# Fitting a minibinder to bacterial dihydrofolate reductase

The surface this binder covered on bacterial dihydrofolate reductase consisted of a helix and its neighbouring loops. Methionine, phenylalanine, leucine and proline side chains formed a greasy patch, bordered by polar and positively charged groups. The binder was a helical minibinder of 69 residues.

Target sequence: MPEIVLIAAVASNRVIGRDNKMIWNIPEDMAHFKALTAGHCVLMGRKTWESLPPHFRPLPGRRNIVISRQENYAAPGAEVADSLENGLQLASTDGTVFIIGGEQVYRQAMAVADRLEITEVALEPEGDAWFPEIPAVDWREVQKNTPSSQSGTGFSFVTYRRK

Starting binder: DYAFQIGFVRIFIDEDPAGALSMAKELLRELRNMPDFPDKEEKERFLRELEELLPEAEKLYEEEQRRRQ

Modelled complex:
């Protein structure tokens, strides 16, 4: 069974996106995402897959799995599964699977995740997609790193583990 | 939106030089053909960033091609 990890950049009001796009640019977070996911399986919903720049779809050096209930959905360069459960079964031989979005996949995955890698962004933007609540009764913060921000937007890399 | 896409080029340039080169060229073409970009200073910044990334992408792409003989 793989370790199931949710990785996300989350604003203070839990917003993660607007119109299927990230609404801030934090270069340190993109580097963090790259470093953590490199060489691992990444699993995402259809809208997140479609939000990737075509030149980097699939994300290079990573096994890409896309969740879509659409019959015969084509995701060239990725594997398609019709549910999170079936997507995770495809990844059963991998050591770690990173769930990279969007909202509905994060919501479903919270029930089975082992670890959360959250970039807590010090913004309260308007948005139409949210990361699920992280209940303190279920999740323990085990690491927090607050690098200097080149962009001026405050952020921290926070690791949570299931209690 | 362009900041995010340029970030993708910058972050993934070493893992996929071909993708980074292709994307950088496309973004440059788009911005150069957009005279009415809303924020002229932001457009100029994006152009500078891409123009700095393009030679690096070309170098890494050429190095990758040499390894493939």
């Amino acid at each position: 069974m793989p370790e199931i990890v949710l990785i996300a950049a989350v604003a203070s009001n839990r917003v993660i996106g607007r119109d299927n796009k990230m609404i801030w640019n934090i270069p340190e977070d993109m580097a963090h995402f790259k470093a953590l996911t490199a060489g691992h399986c990444v699993l995402m919903g259809r809208k997140t897959w479609e939000s990737l720049p075509p030149h980097f779809r699939p994300l290079p050096g990573r096994r890409n799995i896309v969740i879509s209930r659409q019959e015969n959905y084509a995701a060239p360069g990725a594997e398609v599964a019709d549910s999170l459960e079936n997507g995770l079964q495809l990844a059963s031989t991998d050591g770690t699977v990173f769930i990279i979005g969007g909202e509905q996949v994060y919501r479903q995955a919270m029930a089975v995740a082992d670890r959360l890698e959250i970039t807590e962004v010090a913004l309260e933007p308007e948005g139409d997609a949210w990361f699920p609540e992280i209940p303190a009764v279920d999740w323990r913060e085990v690491q927090k790193n607050t690098p200097s921000s080149q962009s001026g937007t405050g952020f921290s890399f926070v690791t949570y583990r299931r209690k | 939106d362009y900041a995010f896409q340029i970030g993708f080029v910058r972050i993934f340039i070493d893992e996929d030089p071909a993708g980074a080169l292709s994307m950088a060229k496309e973004l440059l073409r788009e911005l150069r053909n957009m005279p009415d970009f809303p924020d002229k200073e932001e457009k100029e910044r994006f152009l500078r960033e891409l123009e700095e990334l393009l030679p690096e992408a070309e170098k890494l792409y050429e190095e990758e091609q040499r390894r493939r003989q």

All structures and binding outcomes here were computed, not measured.

At the start, the binder's first helix laid F4, F8, I11 and F12 across a patch that included target M30, P53, F56, L59 and P60. Binder D14 and E15 formed salt bridges with target K34 and R62, respectively, while S22, M23 and E26 on the second helix met target H55. Each step changed the incumbent, the best design so far, and was compared with it.

## Step 1: V9W, A20W and S22T

Bearing V9W, A20W and S22T, the binder was predicted to bind far less strongly. W9 leaned on target F56, which valine had only grazed, but W20 found no steady partner and T22 lost serine's hydrogen bond to target H55. Binder F12 shifted from target L59 and P60 toward F33 and K34, suggesting that the added bulk disturbed the fit.

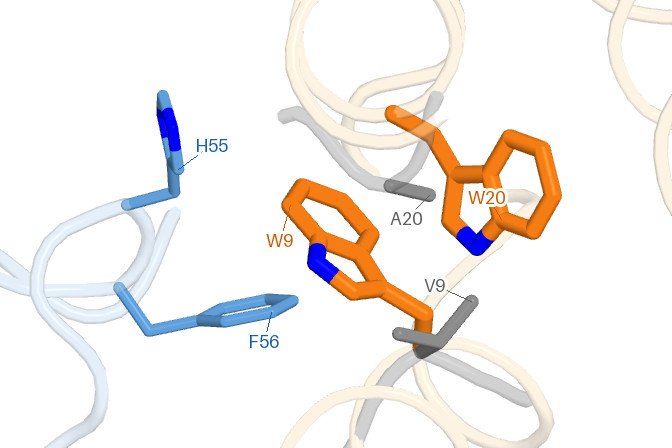
V9W and A20W near target H55 and F56, with old side chains gray, new ones orange and target residues blue. In every panel, a dashed line is a polar contact in that particular model; the text counts only contacts that most of the models share.

## Step 2: E15Q, D16S and A20H

With E15Q, D16S and A20H, computed binding was far weaker than the incumbent's. The binder could no longer be placed reliably, leaving no new contacts to interpret. Removing the acid that paired with target R62 and shortening the loop residue beside target F56 and P60 may both have contributed.

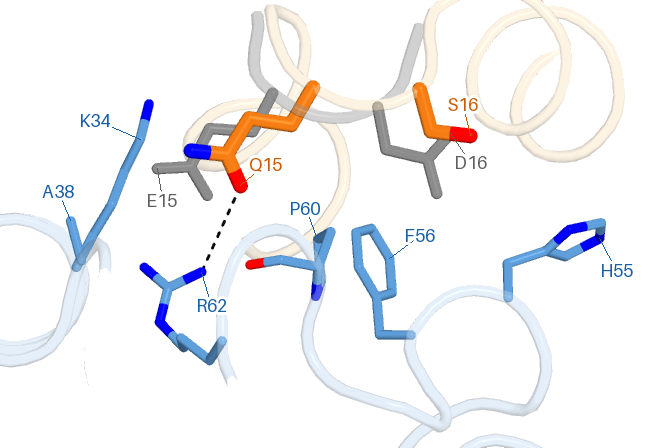
E15Q and D16S with target K34, F56, P60 and R62.

## Step 3: V9I and R68K

When the binder carried V9I and R68K, its predicted affinity held about steady. Both changes were conservative and peripheral: isoleucine brushed target F56 as lightly as valine had, and position 68, on the third helix, stayed clear of the target. The incumbent remained.

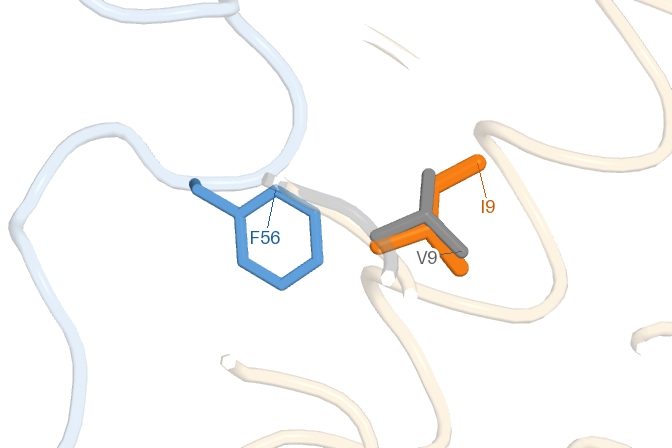
V9I beside target F56.

## Step 4: D1E, G7D and E15L

Once D1E, G7D and E15L were introduced, binding was expected to decrease. D7 reached further than glycine, hydrogen bonding to target N25 and touching P27 and M30, while E1 made no lasting contact. L15 lay against target K34 and P60 but could not form the salt bridge to R62. That loss, or a charge placed beside nonpolar residues at position 7, may have outweighed the gains.

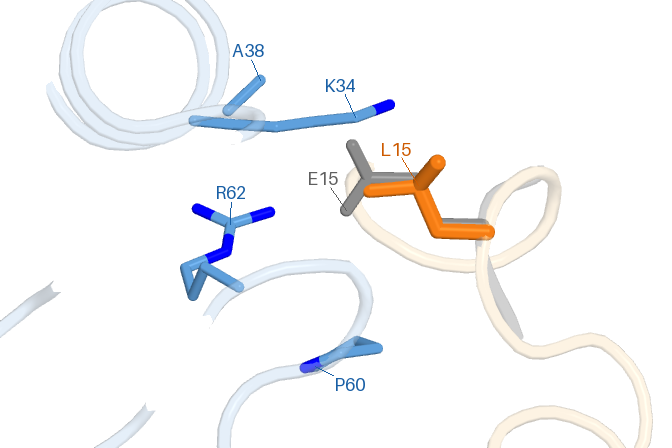
E15L among target K34, A38, P60 and R62.

## Step 5: I11E and E15L

Bearing I11E and E15L, the binder was predicted to bind less strongly. E11 kept isoleucine's contacts with target M30, A31 and K34 and added a salt bridge to K34, while L15 gave up the one to R62. The trade was unfavourable, perhaps because a carboxylate near M30 had to shed water.

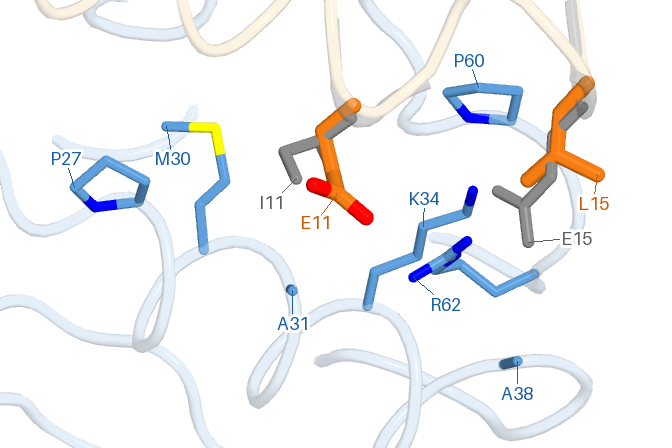
I11E and E15L with target M30, A31, K34, P60 and R62.

## Step 6: E15M, D16A and M23F

The variant with E15M, D16A and M23F was modelled as binding about as strongly as the incumbent and was not kept. M15 exchanged the bridge to target R62 for contact with P60, while A16 and F23 retained their predecessors' partners. Binder F12 gained contact with target R62, and binder A20 with target F56. The bridge therefore seemed dispensable in some combinations.

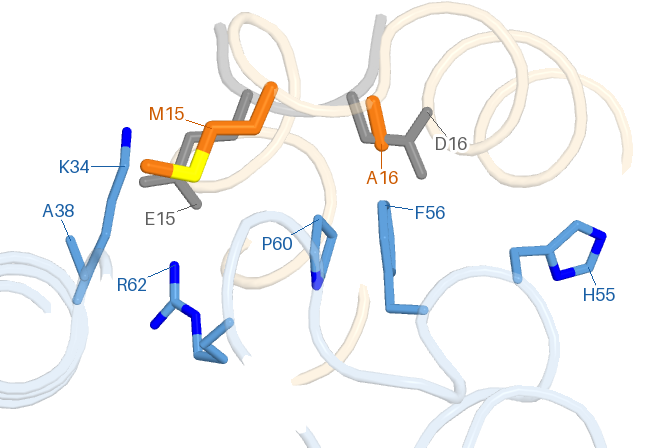
E15M and D16A near target K34, F56, P60 and R62.

## Step 7: E15Y and D16F

With E15Y and D16F in place, predicted affinity fell. Y15 spread over target K34, P60 and G61 at the cost of the R62 salt bridge, and F16 met the same target F56 and P60 as aspartate had. The rings apparently did not make up for removing two acids near a positively charged rim.

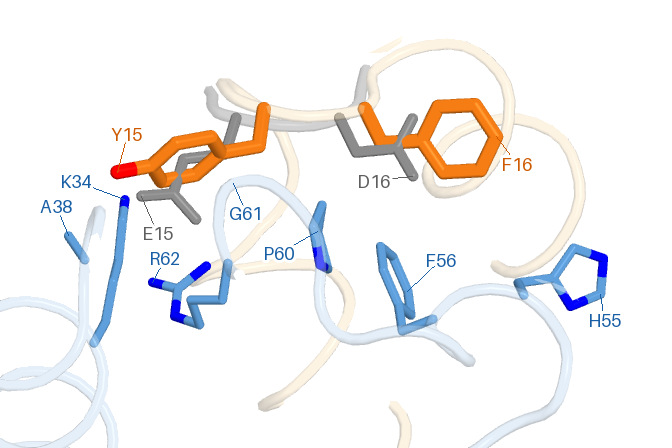
E15Y and D16F with target K34, F56, P60, G61 and R62.

## Step 8: D1L, F8L and E26Y

Once D1L, F8L and E26Y were made, binding was expected to weaken. L8 still touched target M30, P53 and F56 but no longer reached L59. Y26 rested on target H55 without glutamate's hydrogen bond, and L1 had no steady partner. Either the central or the edge change could have been responsible.

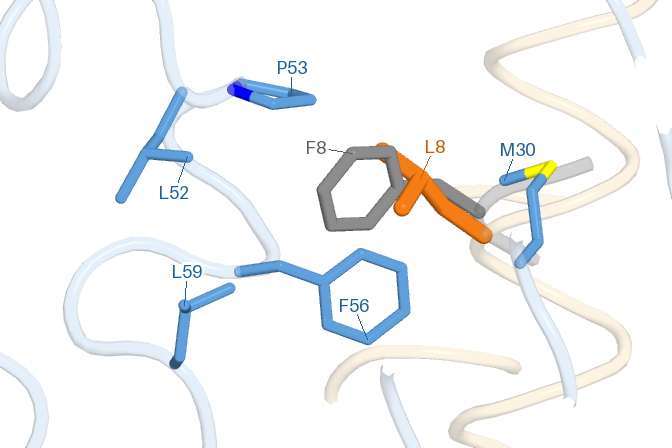
F8L among target M30, P53, F56 and L59.

## Step 9: A3M, M23I and E26R

Bearing A3M, M23I and E26R, the binder had far weaker predicted binding. M3 stayed against target N25, but the shorter, branched I23 lost target P53, and R26 lost the hydrogen bond to target H55. Histidine can donate a hydrogen bond to a carboxylate, so reversing that charge plausibly loosened the second helix's hold.

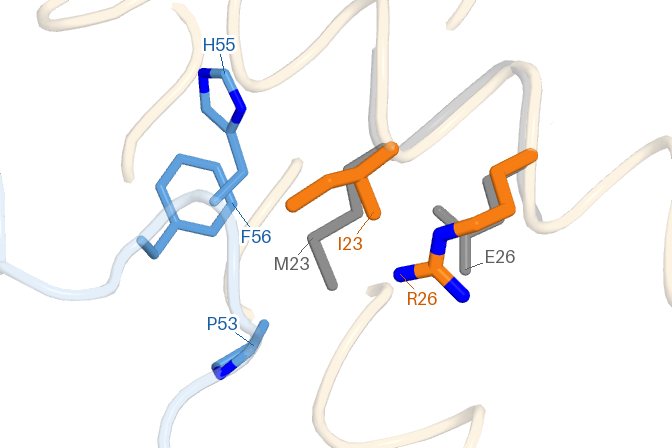
M23I and E26R beside target P53, H55 and F56.

## Step 10: F8Y, D14N and E15T

The combination of F8Y, D14N and E15T was computed to bind far more weakly than the incumbent, and no trustworthy arrangement of the complex emerged. It added a hydroxyl where phenylalanine had sat in the greasy patch and removed the acids paired with target K34 and R62. These possible costs could not be separated.

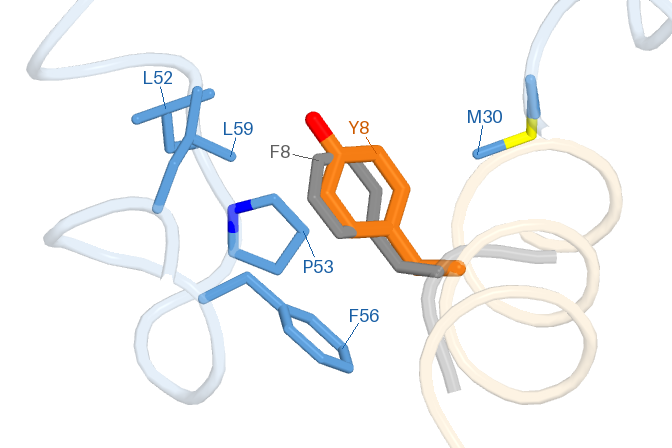
F8Y with target M30, P53, F56 and L59.

## Step 11: F8M and E49Q

When the binder carried F8M and E49Q, its predicted affinity rose, and it became the incumbent. M8 kept target M30, P53 and F56 while giving up L59. Binder F4 gained target P53, and binder F12 gained target R62, so flexible methionine may have let its neighbours settle. Position 49, on the third helix, made no steady contact, but an indirect contribution remained possible.

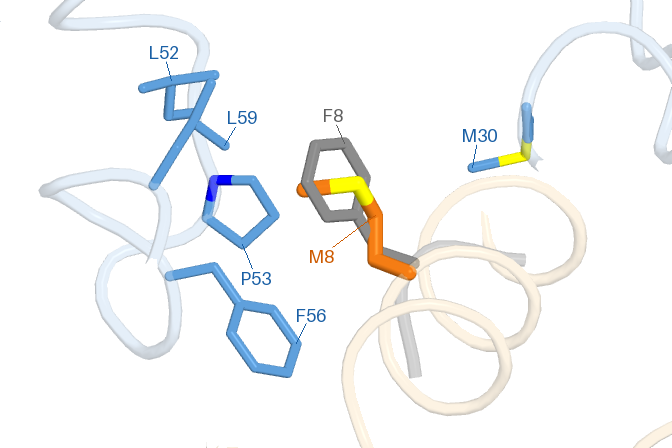
F8M among target M30, P53, F56 and L59.

## Step 12: A3L, M8L and F12W

Once A3L, M8L and F12W were added, binding was expected to drop sharply. L3 stayed beside target N25, and W12 added target K34 to phenylalanine's partners. However, L8 lost target M30 and binder F4 lost target P53. The larger ring and shorter leucine may have fitted the central patch less snugly.

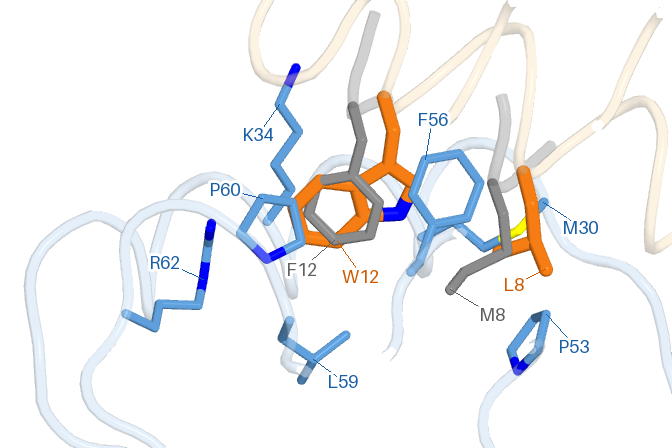
F12W and M8L with target M30, K34, P53, F56 and P60.

## Step 13: A3H and G7V

Bearing A3H and G7V, the binder was predicted to bind less strongly. H3 added a hydrogen bond to target N25, and V7 settled against target P27 and M30. Further along the helix, binder F12 lost target L59 and R62. The contacts did not clearly explain the decline.

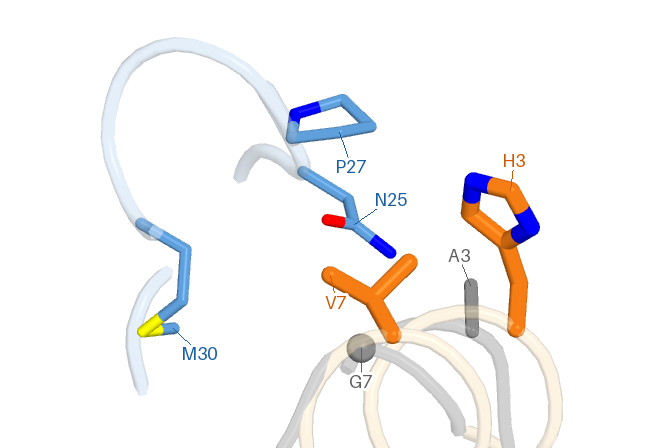
G7V and A3H near target N25, P27 and M30.

## Step 14: M8I and V9M

With M8I and V9M, computed binding was weaker than the incumbent's. M9 made firmer contact with target F56, but I8 lost target M30 and binder A3 lost target N25. As with leucine in step 12, a branched side chain at position 8 seemed to lack methionine's reach here.

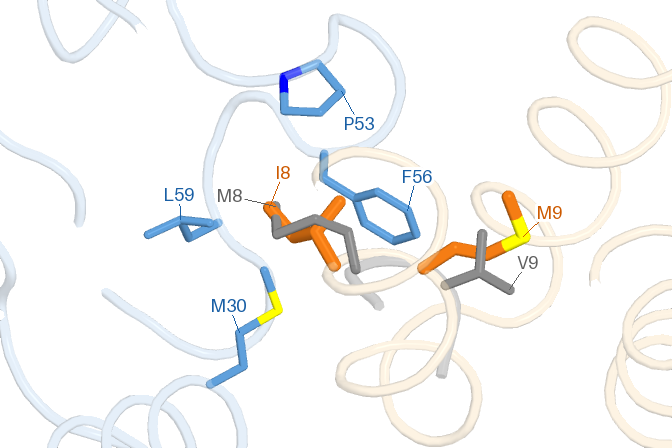
M8I and V9M with target M30, P53, F56 and L59.

## Step 15: F4I, G7T and I11T

When the binder carried F4I, G7T and I11T, its predicted affinity rose, making it the new incumbent. I4 left target M30 and P53 for M22, W24 and N25. T7 hydrogen bonded to target N25 and touched P27 and M30, while T11 preserved contact with target M30 and the backbone hydrogen bond to K34.

Binder A3 gained a backbone hydrogen bond to target N25, and binder F12 exchanged target L59 and R62 for M30 and F33. Threonine plausibly suited position 7 by offering both a hydroxyl and a methyl group without aspartate's charge, though the gain belonged to the three changes together.

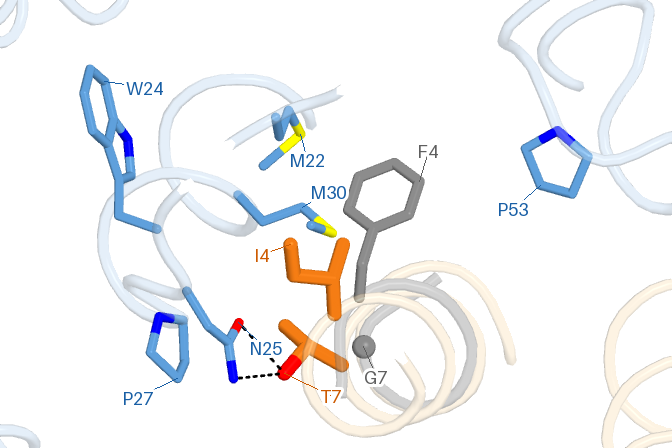
F4I and G7T with target M22, W24, N25, P27 and M30.

## Step 16: F12L and D14A

Once F12L and D14A were introduced, binding was expected to fall steeply, and the binder's position became uncertain. F12 had spanned target M30, F33, K34, F56 and P60, and D14 had formed a salt bridge with K34. Shrinking both probably removed too much support from the first helix.

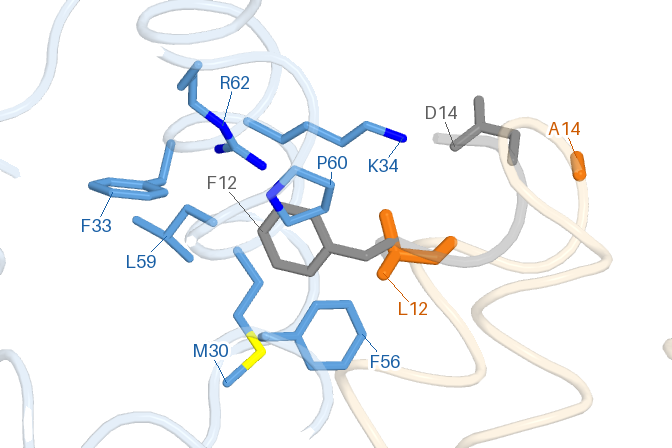
F12L and D14A with target M30, F33, K34, F56 and P60.

## Step 17: A3E, E15F and S22F

Bearing A3E, E15F and S22F, the binder was predicted to bind far less strongly. E3 lost the backbone hydrogen bond to target N25, and F15 covered target K34, A38 and P60 but gave up the bridge to R62. F22 only skimmed target H55, as serine did in this incumbent. Losing polar links toward both ends of the first helix was a plausible cause.

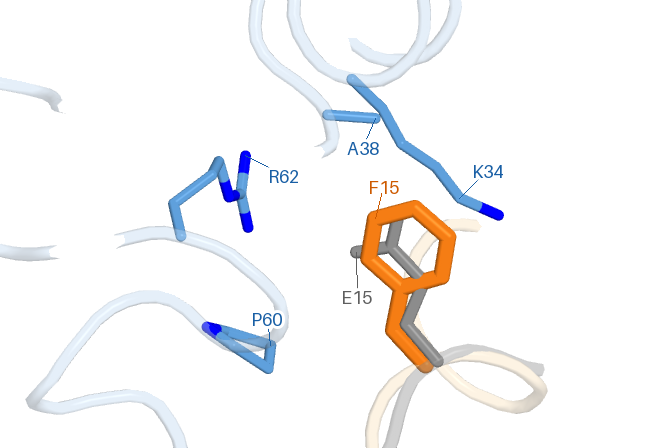
E15F among target K34, A38, P60 and R62.

## Step 18: S22A and M23P

The variant with S22A and M23P was modelled as binding far more weakly than the incumbent. A22 remained marginal at target H55, while P23 lost target P53. Binder I4 also lost target W24, and binder F12 lost target M30 and F33. Proline lacks the backbone NH that a helix needs, so a distorted second helix may have unsettled the first.

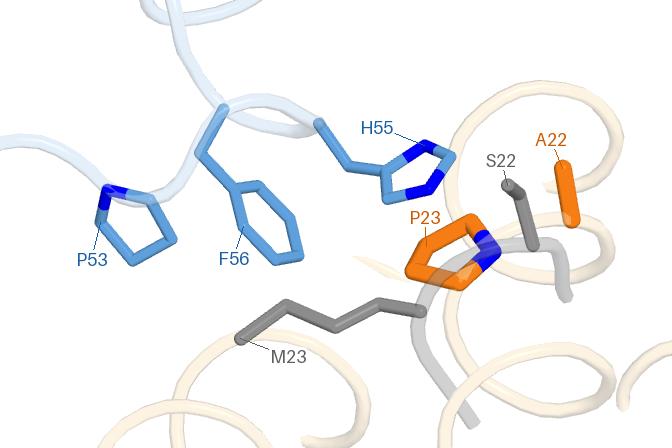
M23P and S22A beside target P53, H55 and F56.

## Step 19: M8F, D16A and R45E

With M8F, D16A and R45E, predicted affinity stayed about level, and the incumbent stood. F8 regained target L59, A16 kept target F56 and P60, and position 45 remained away from the interface. Phenylalanine thus looked workable in this setting, a reason not to credit methionine alone for step 11.

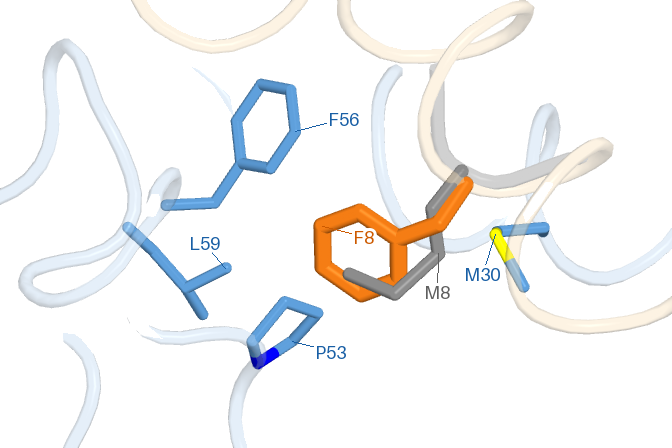
M8F with target M30, P53, F56 and L59.

## What the target wanted

The best design came from step 15 and carried F4I, G7T, F8M, I11T and E49Q. Its predicted binding was far stronger than the starting binder's, and its interface was modelled with confidence.

Final binder: DYAIQITMVRTFIDEDPAGALSMAKELLRELRNMPDFPDKEEKERFLRQLEELLPEAEKLYEEEQRRRQ

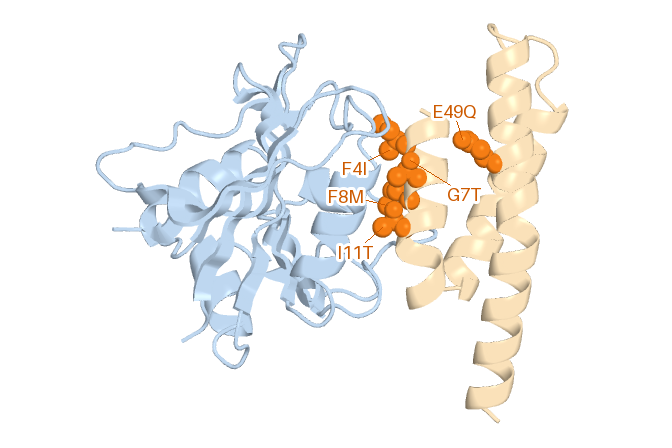
The whole final complex, with the target pale blue, the binder pale orange and side chains that differ from the start as orange spheres.

Because changes always came in groups, the preferences at single positions were inferences. The predictions favoured a hydrophobic centre, with methionine or phenylalanine at binder position 8 and phenylalanine at 12, covering target M30 and F56. They also favoured small A3, aliphatic I4 and T7 along the target stretch from M22 to P27, with hydrogen bonds to N25, and compact, uncharged T11 beside target M30 and K34.

At the rim, the best predictions came with binder D14 and E15 facing target K34 and R62, although methionine at 15 was tolerated in one combination. Aspartate or alanine served at 16. The second helix did well with methionine, or in one variant phenylalanine, at 23 against target P53, H55 and F56, and with E26 hydrogen bonded to H55.

The predictions counselled against leucine, isoleucine or tyrosine at binder position 8, replacing F12, acids at 7 or 11, aromatic rings at 15, larger residues at 3 or 20, proline at 23 and removing the acid at 14 or 26. Extra contacts often accompanied weaker predicted binding, so the approach they favoured was to keep the greasy centre closely fitted and its polar borders paired.